# Redesigning an antibody Fv against flagellar FliJ

Target, the flagellar protein FliJ from Phycosocius: MKTGATLIKLARHKVDSVQALIGAAERTKEDIERKKADLVVAEKRERARAEADPGMMGHWVAYSQVLAAQRANLDASLQGVEEQLDALRGDLQAAFEEQKKYEMLEERRMGRLSASRAKREQAQMDEAAMMRAAKRRSY

Starting Fv, with heavy (HC) and light (LC) chains each numbered sequentially: VH: EVQLQQSGAELVRPGALVKLSCKASGFSISGYFIHWVKQRPEQGLEWIGRIYPKTGATIYDPKFQGKASITADTSSNTAYLQLSSLTSEDTAVYYCARDYKGGLFYGMAYWGQGTSVTVSS VL: DIQMTQSPASLSVSVGETVTITCRASENIRYGLAWYQQKQGKSPQLLVYAAIMLADGVPSRFSGSGSGTQYSLKINSLQSEDFGNYYCQHLADYEPSTFGGGTKLEIK

Modelled complex:
């Protein structure tokens, strides 16, 4: 049977693990957004070239089709990362709730031990005082 | 219940074309990535590619560019793998698989039973 | 393309022992890794996703760890049903996925 301190440690480790996964997913989302922004820049540059030189129109048409396919792939990937982040945020909340549960149970256990100790100490003090008082009355 | 049912075994000649199917039930394929994986006899797993059926967007392993074509039909809830210009190197079991929770980092939790393709000369 | 180097290629161990299988990626894959078990004649089964998360229904004796370029699958207190082939897989949002070469686990 695992101790309360051990359960708290395991729960905290899981929270830390899920937080690390969220961080990794957010960095991936930033990478995807940066790649999409790069496609916008590339599109503008090549369109301007085609507008300035009619002989480049065939190149632009072919290139724009490649850009459209790349954008579709990045959009699908971004959808996947957003769904991953949503699931991980749910996992994080569940891990926090489990940690809080174990911390509360341990807090109650420690409170009972402290109260039991204080009660025993008070009874010892009361007994000693009664014995001194009884001794004085018998004279 | 999530299931992927693949089409039956294929015996084909070199140079031919084959189209394998992967029919989903218990979920709509439009919200998930569908992957295709190759496993040659007594060999490891090779990832072929994936499709996001909602948009039709695909990514392939470079080794399968020009060999494999992945498509999907959301109305029939079915994904497809087409293999062209078959050679003996294409003799393998082919699996389709779905990600665990709709995200790419979740691995492939649901697998079809596999389709055996034998290319004989 | 990202290369996945899985080791060892095979292991022969006794029930009750602890086994560790490793995968090294050619570049940082940010937890984009899954582990699978495949029994002879069966489809692979997901054990670990996102490098460190245990899939539903997988016994707690399995665990995944690692970060960056180096990841491990650990099996504590090996059971007779754990023999078979194990694969790691890199999964990424905008680039091709890659499997490791596999590890054959034989129970002695």
């Amino acid at each position: 049977m695992k101790t309360g301190a051990t359960l708290i440690k395991l729960a905290r480790h899981k929270v830390d693990s899920v937080q690390a996964l969220i961080g990794a997913a957010e960095r991936t989302k930033e990478d995807i957004e940066r790649k999409k922004a790069d496609l916008v820049v590339a599109e503008k540059r090549e369109r301007a070239r085609a507008e300035a030189d009619p002989g480049m129109m065939g190149h632009w048409v072919a290139y724009s089709q490649v850009l459209a396919a790349q954008r579709a792939n990045l959009d699908a990937s971004l959808q996947g990362v957003e769904e991953q982040l949503d699931a991980l945020r749910g996992d994080l909340q569940a891990a926090f709730e489990e940690q809080k549960k174990y911390e509360m149970l341990e807090e109650r256990r420690m409170g009972r031990l402290s109260a039991s100790r204080a009660k025993r100490e008070q009874a010892q003090m009361d007994e000693a005082a009664m014995m001194r008082a009884a001794k004085r009355r018998s004279y | 219940e999530v299931q992927l049912q693949q089409s039956g075994a294929e015996l084909v000649r070199p140079g031919a074309l084959v189209k394998l199917s992967c029919k989903a039930s218990g979920f709509s394929i439009s919200g998930y990535f569908i992957h295709w994986v190759k496993q040659r006899p007594e060999q490891g797993l090779e990832w072929i590619g994936r499709i996001y059926p909602k948009t039709g967007a695909t990514i392939y392993d470079p080794k399968f560019q020009g060999k494999a074509s992945i498509t999907a039909d959301t109305s029939s809830n079915t994904a497809y793998l087409q293999l062209s210009s078959l050679t003996s190197e294409d003799t393998a079991v082919y699996y389709c698989a779905r990600d665990y929770k709709g995200g790419l980092f979740y691995g492939m939790a649901y697998w079809g039973q596999g389709t055996s393709v034998t290319v004989s000369s | 393309d990202i290369q996945m180097t899985q080791s060892p290629a095979s292991l022969s161990v006794s029930v009750g022992e602890t086994v560790t299988i490793t995968c090294r990626a050619s570049e940082n894959i940010r937890y984009g890794l899954a582990w699978y078990q495949q029994k002879q004649g069966k489809s692979p089964q997901l054990l670990v996703y996102a490098a460190i998360m245990l899939a539903d229904g997988v016994p707690s004796r399995f665990s995944g760890s690692g970060s960056g370029t180096q990841y491990s699958l650990k099996i504590n207190s090996l059971q007779s049903e754990d023999f078979g082939n194990y694969y790691c897989q890199h999964l990424a949002d905008y680039e091709p996925s890659t499997f490791g070469g596999g590890t054959k686990l034989e129970i002695k």

All structures and outcomes here are computed predictions, not measurements.

## HC Phe105Asn/Tyr106Ile

Q: In CDR-H3, HC Phe105 rests against target Thr28 and Gln84, while HC Tyr106 touches target Ala87 and hydrogen-bonds to the Gln84 and Leu88 backbones. Is HC Phe105Asn/Tyr106Ile a predicted gain-of-binding design?

A: No, predicted binding falls far below the start. The complex cannot be modelled reliably, so uncompensated loss of aromatic packing is only a possible explanation.

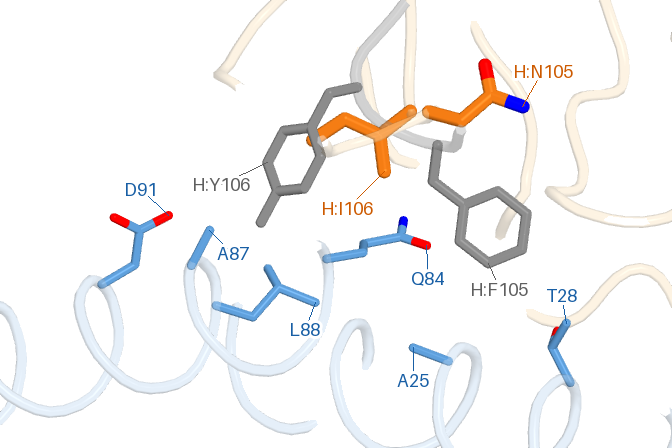
HC Phe105Asn/Tyr106Ile, with old side chains gray, new ones orange, and target residues including Thr28, Gln84 and Leu88 blue. Only one of the repeated predictions is pictured each time, with dashes for its possible hydrogen bonds; only those that persist from model to model count as bonds in the text.

## HC Leu104Pro and LC Gly32Ala/Met53Arg

Q: HC Leu104 grazes target Ser77, LC Gly32 has no consistent contact, and LC Met53 in CDR-L2 lies against target Val18 and Leu21. Does HC Leu104Pro with LC Gly32Ala/Met53Arg cost any predicted binding?

A: No, predicted binding improves, making this the best design so far. LC Arg53 still touches target Leu21 and forms a salt bridge with Asp91, which HC Lys101 releases. HC Pro104 makes only light contacts, and LC Ala32 no steady ones. Arginine plausibly suits a hydrophobic patch beside an acid, though the replacements share the credit.

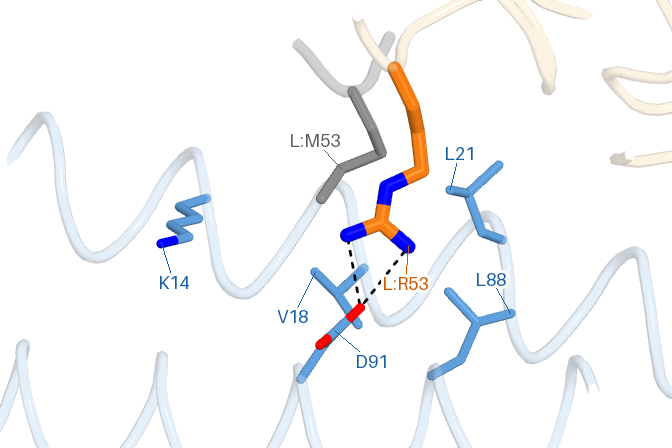
LC Met53Arg with target Val18, Leu21 and Asp91.

## HC Tyr100His and LC Arg53Asn/Glu95Asp

Q: LC Arg53 spans target Leu21 and Asp91, whereas HC Tyr100 and LC Glu95 lack steady target contacts. Is modelled complex formation favoured or disfavoured by HC Tyr100His with LC Arg53Asn/Glu95Asp?

A: Strongly disfavoured, in the prediction. The Fv shifts, LC Asn53 merely brushes target Lys14 and Ser17, and HC Phe33 and Tyr52 leave target Ala76. Short, neutral asparagine cannot supply the salt bridge, which may help hold the Fv in position.

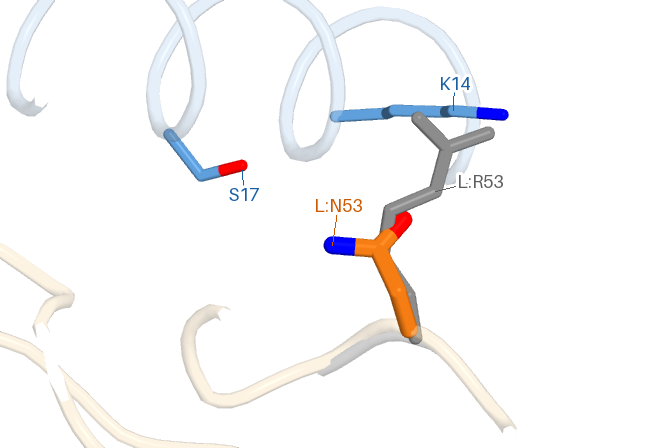
LC Arg53Asn near target Lys14 and Ser17, with the earlier binder overlaid on the new pose.

## HC Ala57Asn and LC Tyr94Trp

Q: HC Ala57 touches target Asn73, and LC Tyr94 in CDR-L3 lies against target Thr28, Ile32 and Lys35. Does HC Ala57Asn with LC Tyr94Trp give better predicted affinity than the best design so far?

A: No, predicted affinity is much poorer. Both side chains grow and could crowd the target helices, but no dependable pose emerges to confirm this.

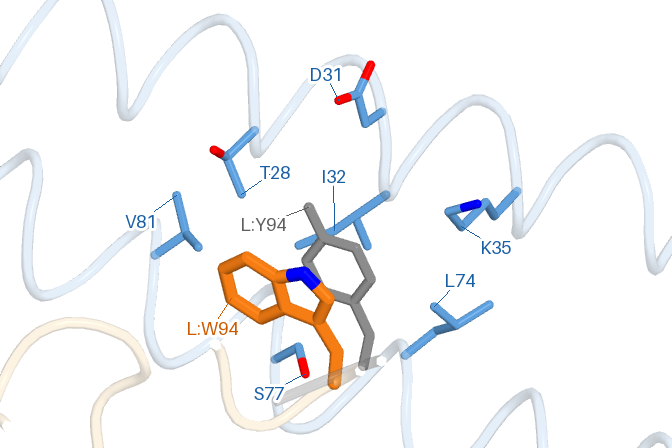
LC Tyr94Trp overlaid on the earlier pose, near target Thr28, Ile32 and Lys35.

## HC Ile59His and LC Tyr31Val/Arg53His

Q: HC Ile59 meets target Asn73, LC Tyr31 in CDR-L1 covers target Ala20 and Leu21, and LC Arg53 pairs with target Asp91. Would HC Ile59His with LC Tyr31Val/Arg53His be preferred for engaging FliJ?

A: No, the best design so far is predicted to bind far better. The new contacts are uncertain. Valine offers less surface than tyrosine and histidine is mostly uncharged, so both packing and charge pairing may suffer.

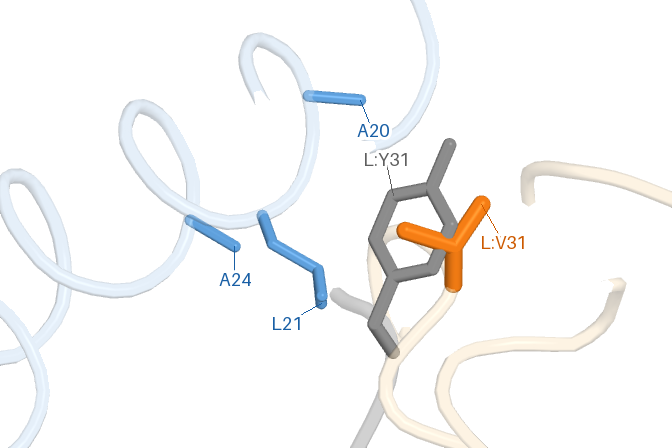
LC Tyr31Val with target Ala20, Leu21 and Ala24.

## HC Tyr100Phe and LC Tyr31Pro

Q: HC Tyr100 has no regular target partner, while LC Tyr31 covers target Ala20 and Leu21. Might HC Tyr100Phe with LC Tyr31Pro be expected to make a weaker binder?

A: Yes, a far weaker one in the prediction, with no convincing pose. Proline removes a contacting ring and restricts the backbone, making it the likelier cause, although it is not tested alone.

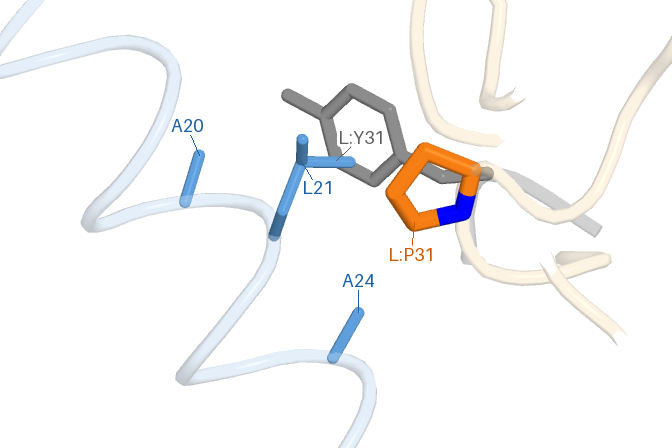
LC Tyr31Pro with target Ala20, Leu21 and Ala24.

## HC Tyr100Arg/Pro104Leu

Q: HC Tyr100 makes no lasting contact, and HC Pro104 skims target Thr28, Val81 and Gln84. Should HC Tyr100Arg/Pro104Leu count as a predicted gain in binding?

A: No, predicted binding is about neutral, and neither replacement is kept. HC Leu104 leans on target Thr28, and its backbone hydrogen-bonds to Gln84, while HC Arg100 finds no steady partner. Both positions appear tolerant.

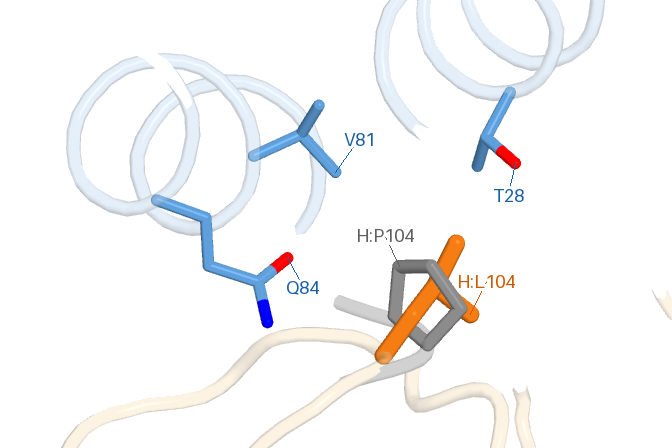
HC Pro104Leu with target Thr28, Val81 and Gln84.

## HC Tyr106Leu and LC Arg53Trp

Q: HC Tyr106 touches target Gln84, and LC Arg53 contacts target Leu21 and Asp91. Does HC Tyr106Leu with LC Arg53Trp cost anything in modelled binding?

A: Yes, the predicted loss is large. HC Leu106 still meets target Gln84, but the Fv moves. LC Trp53 contacts target Lys14, Ser17, Val18, Asp91 and Ala95 without a salt bridge, and LC Arg30 loses its bridge to target Asp31. Broader packing apparently cannot offset these losses.

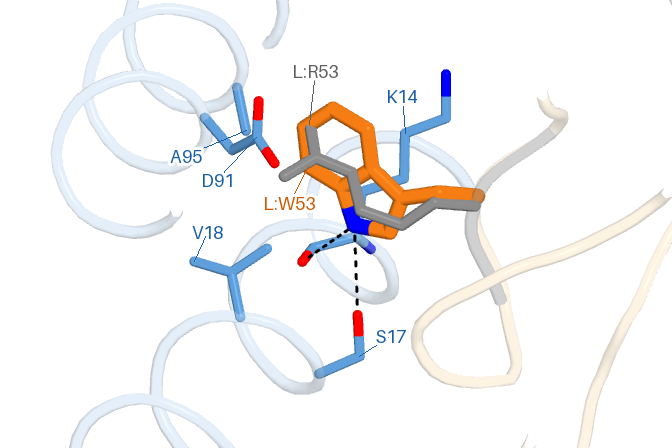
LC Arg53Trp near target Lys14, Ser17 and Asp91, with the earlier binder overlaid on the new pose.

## LC Arg53Met/Tyr94Trp

Q: LC Arg53 reaches target Leu21 and Asp91, and LC Tyr94 meets target Thr28, Ile32 and Lys35. Does LC Arg53Met/Tyr94Trp favour or disfavour the modelled complex?

A: It is predicted to disfavour it strongly. Both new side chains retain the packing partners, but the bridge to target Asp91 disappears. That loss is a plausible cause, though tryptophan's bulk may contribute.

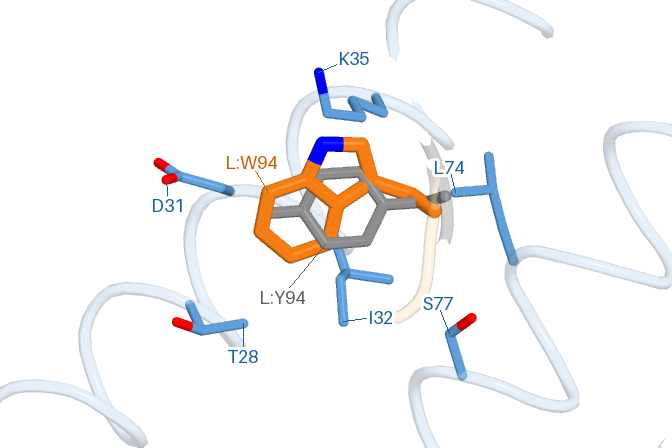
LC Tyr94Trp with target Thr28, Ile32 and Lys35.

## HC Tyr106Gly and LC Ala51Gly

Q: HC Tyr106 rests on target Gln84, and LC Ala51 has no stable target contact. Does HC Tyr106Gly with LC Ala51Gly improve predicted affinity?

A: Yes, predicted affinity is better, and this becomes the best design so far. Neither glycine steadily touches FliJ. However, HC Tyr100 and the HC Gly102 backbone now engage target Gln84, and HC Pro104 reaches target Ala25. Less bulk and more flexibility may let CDR-H3 settle against the helices.

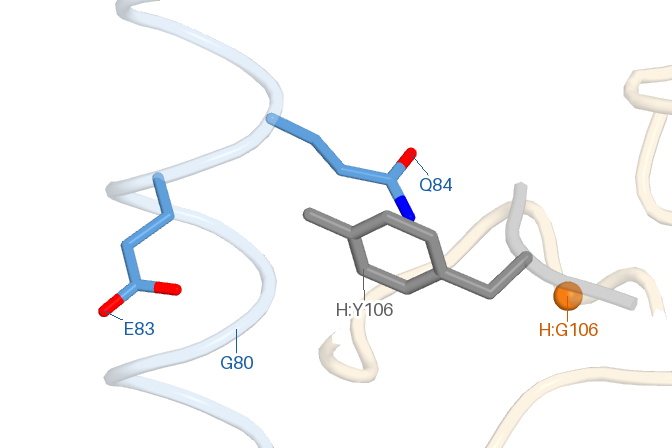
HC Tyr106Gly with target Gly80, Glu83 and Gln84.

## HC Gly102His/Pro104Ile

Q: The HC Gly102 backbone hydrogen-bonds to target Gln84, and HC Pro104 sits among target Ala25, Thr28, Val81 and Gln84. Would HC Gly102His/Pro104Ile be preferred over the best design so far?

A: No, predicted binding is similar, so it is set aside. HC His102 touches target Gly80 and hydrogen-bonds to Glu83, while HC Ile104 preserves most of the packing. Lost contacts with target Gln84 may cancel the gains.

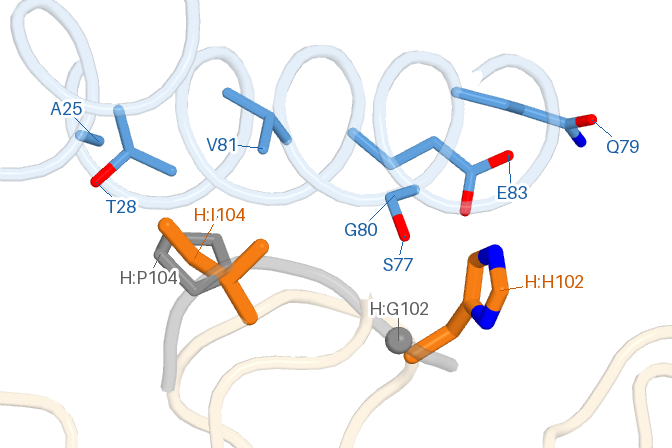
HC Gly102His/Pro104Ile with target Ala25, Gly80, Val81 and Glu83.

## HC Arg50Asn/Tyr100His

Q: HC Arg50 in CDR-H2 hydrogen-bonds to target Asn73, and HC Tyr100 touches target Gln84. Might HC Arg50Asn/Tyr100His weaken predicted binding?

A: No, it is predicted to be roughly equivalent, and it is not carried forward. HC Asn50 only grazes target Asn73, HC His100 disengages, and hydrogen bonds disappear elsewhere, although LC Tyr94 gains target Leu74. The contacts do not readily explain this tolerance.

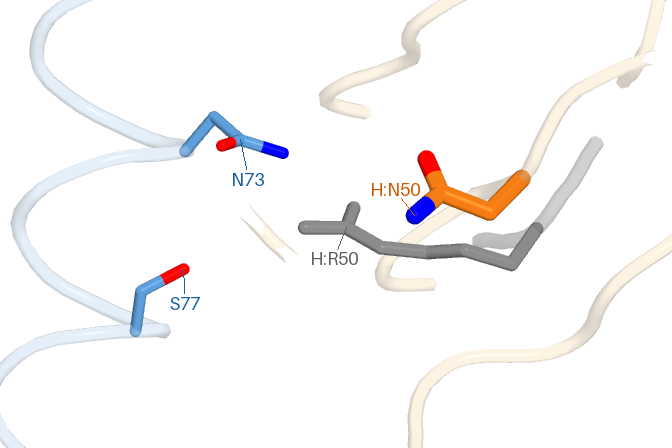
HC Arg50Asn with target Asn73 and Ser77.

## HC Gly102Arg/Phe105Gly

Q: HC Gly102 and Phe105 both hydrogen-bond through their backbones to target Gln84, and the phenylalanine also covers target Leu21, Ala24 and Ala25. Is HC Gly102Arg/Phe105Gly a predicted gain-of-binding design?

A: Yes, it gains predicted binding and becomes the best design so far. HC Arg102 lies over target Gly80, forms a salt bridge with Glu83 and hydrogen-bonds to the Ala76 backbone. HC Gly105 has no steady contact, but the HC Pro104 backbone picks up target Gln84. Arginine's reach and charge probably help, though glycine may also ease the loop's fit.

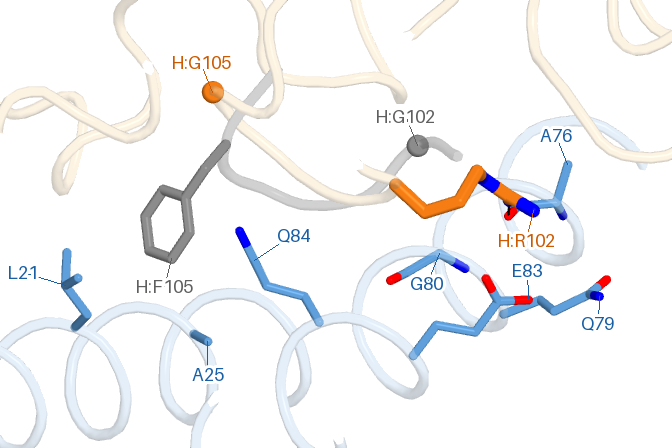
HC Gly102Arg/Phe105Gly with target Leu21, Ala76, Glu83 and Gln84.

## HC Arg102Gly and LC Ile52Leu/Arg53Met

Q: HC Arg102 pairs with target Glu83, LC Arg53 pairs with target Asp91, and LC Ile52 touches target Leu21. Does HC Arg102Gly with LC Ile52Leu/Arg53Met cost any predicted binding?

A: Yes, predicted binding drops sharply. LC Leu52 and Met53 both contact target Leu21, but HC Gly102 only brushes target Gly80 and Gln84. Losing the salt bridges is the likely reason.

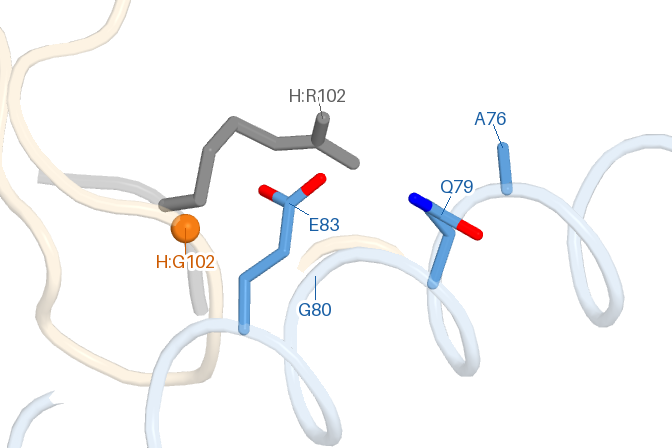
HC Arg102Gly with target Ala76, Gly80 and Glu83.

## The best design overall

HC Gly102Arg/Leu104Pro/Phe105Gly/Tyr106Gly with LC Gly32Ala/Ala51Gly/Met53Arg has a confidently modelled interface and is predicted to bind far better than the start.

Its sequence: VH: EVQLQQSGAELVRPGALVKLSCKASGFSISGYFIHWVKQRPEQGLEWIGRIYPKTGATIYDPKFQGKASITADTSSNTAYLQLSSLTSEDTAVYYCARDYKRGPGGGMAYWGQGTSVTVSS VL: DIQMTQSPASLSVSVGETVTITCRASENIRYALAWYQQKQGKSPQLLVYAGIRLADGVPSRFSGSGSGTQYSLKINSLQSEDFGNYYCQHLADYEPSTFGGGTKLEIK

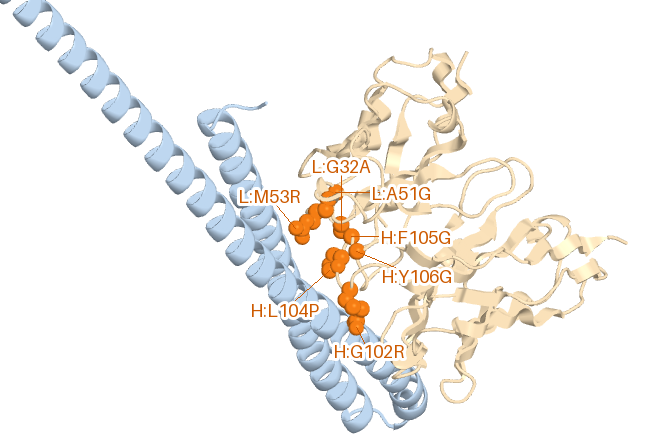
The final complex, with FliJ pale blue, the Fv pale orange and side chains differing from the start as orange spheres.

## What FliJ wants from a binder

The predictions favour long, positive side chains at HC 102 and LC 53, where arginines lie against the helices and reach target Glu83 and Asp91. They also favour keeping LC Tyr31 over target Ala20 and Leu21, and LC Tyr94 against target Thr28, Ile32 and Lys35. CDR-H2 adds contacts around target Asn73 and Ala76, and LC Arg30 pairs with target Asp31.

In CDR-H3, glycines at HC 105 and 106 do well when neighbouring residues take over contact with target Gln84. HC 104 accepts proline, leucine or isoleucine.

No replacement is tested alone, so individual roles remain inferences. With that caution, the predictions argue against removing LC Arg53, putting valine or proline at LC 31, enlarging LC Tyr94 to tryptophan, or combining HC Asn105 with Ile106.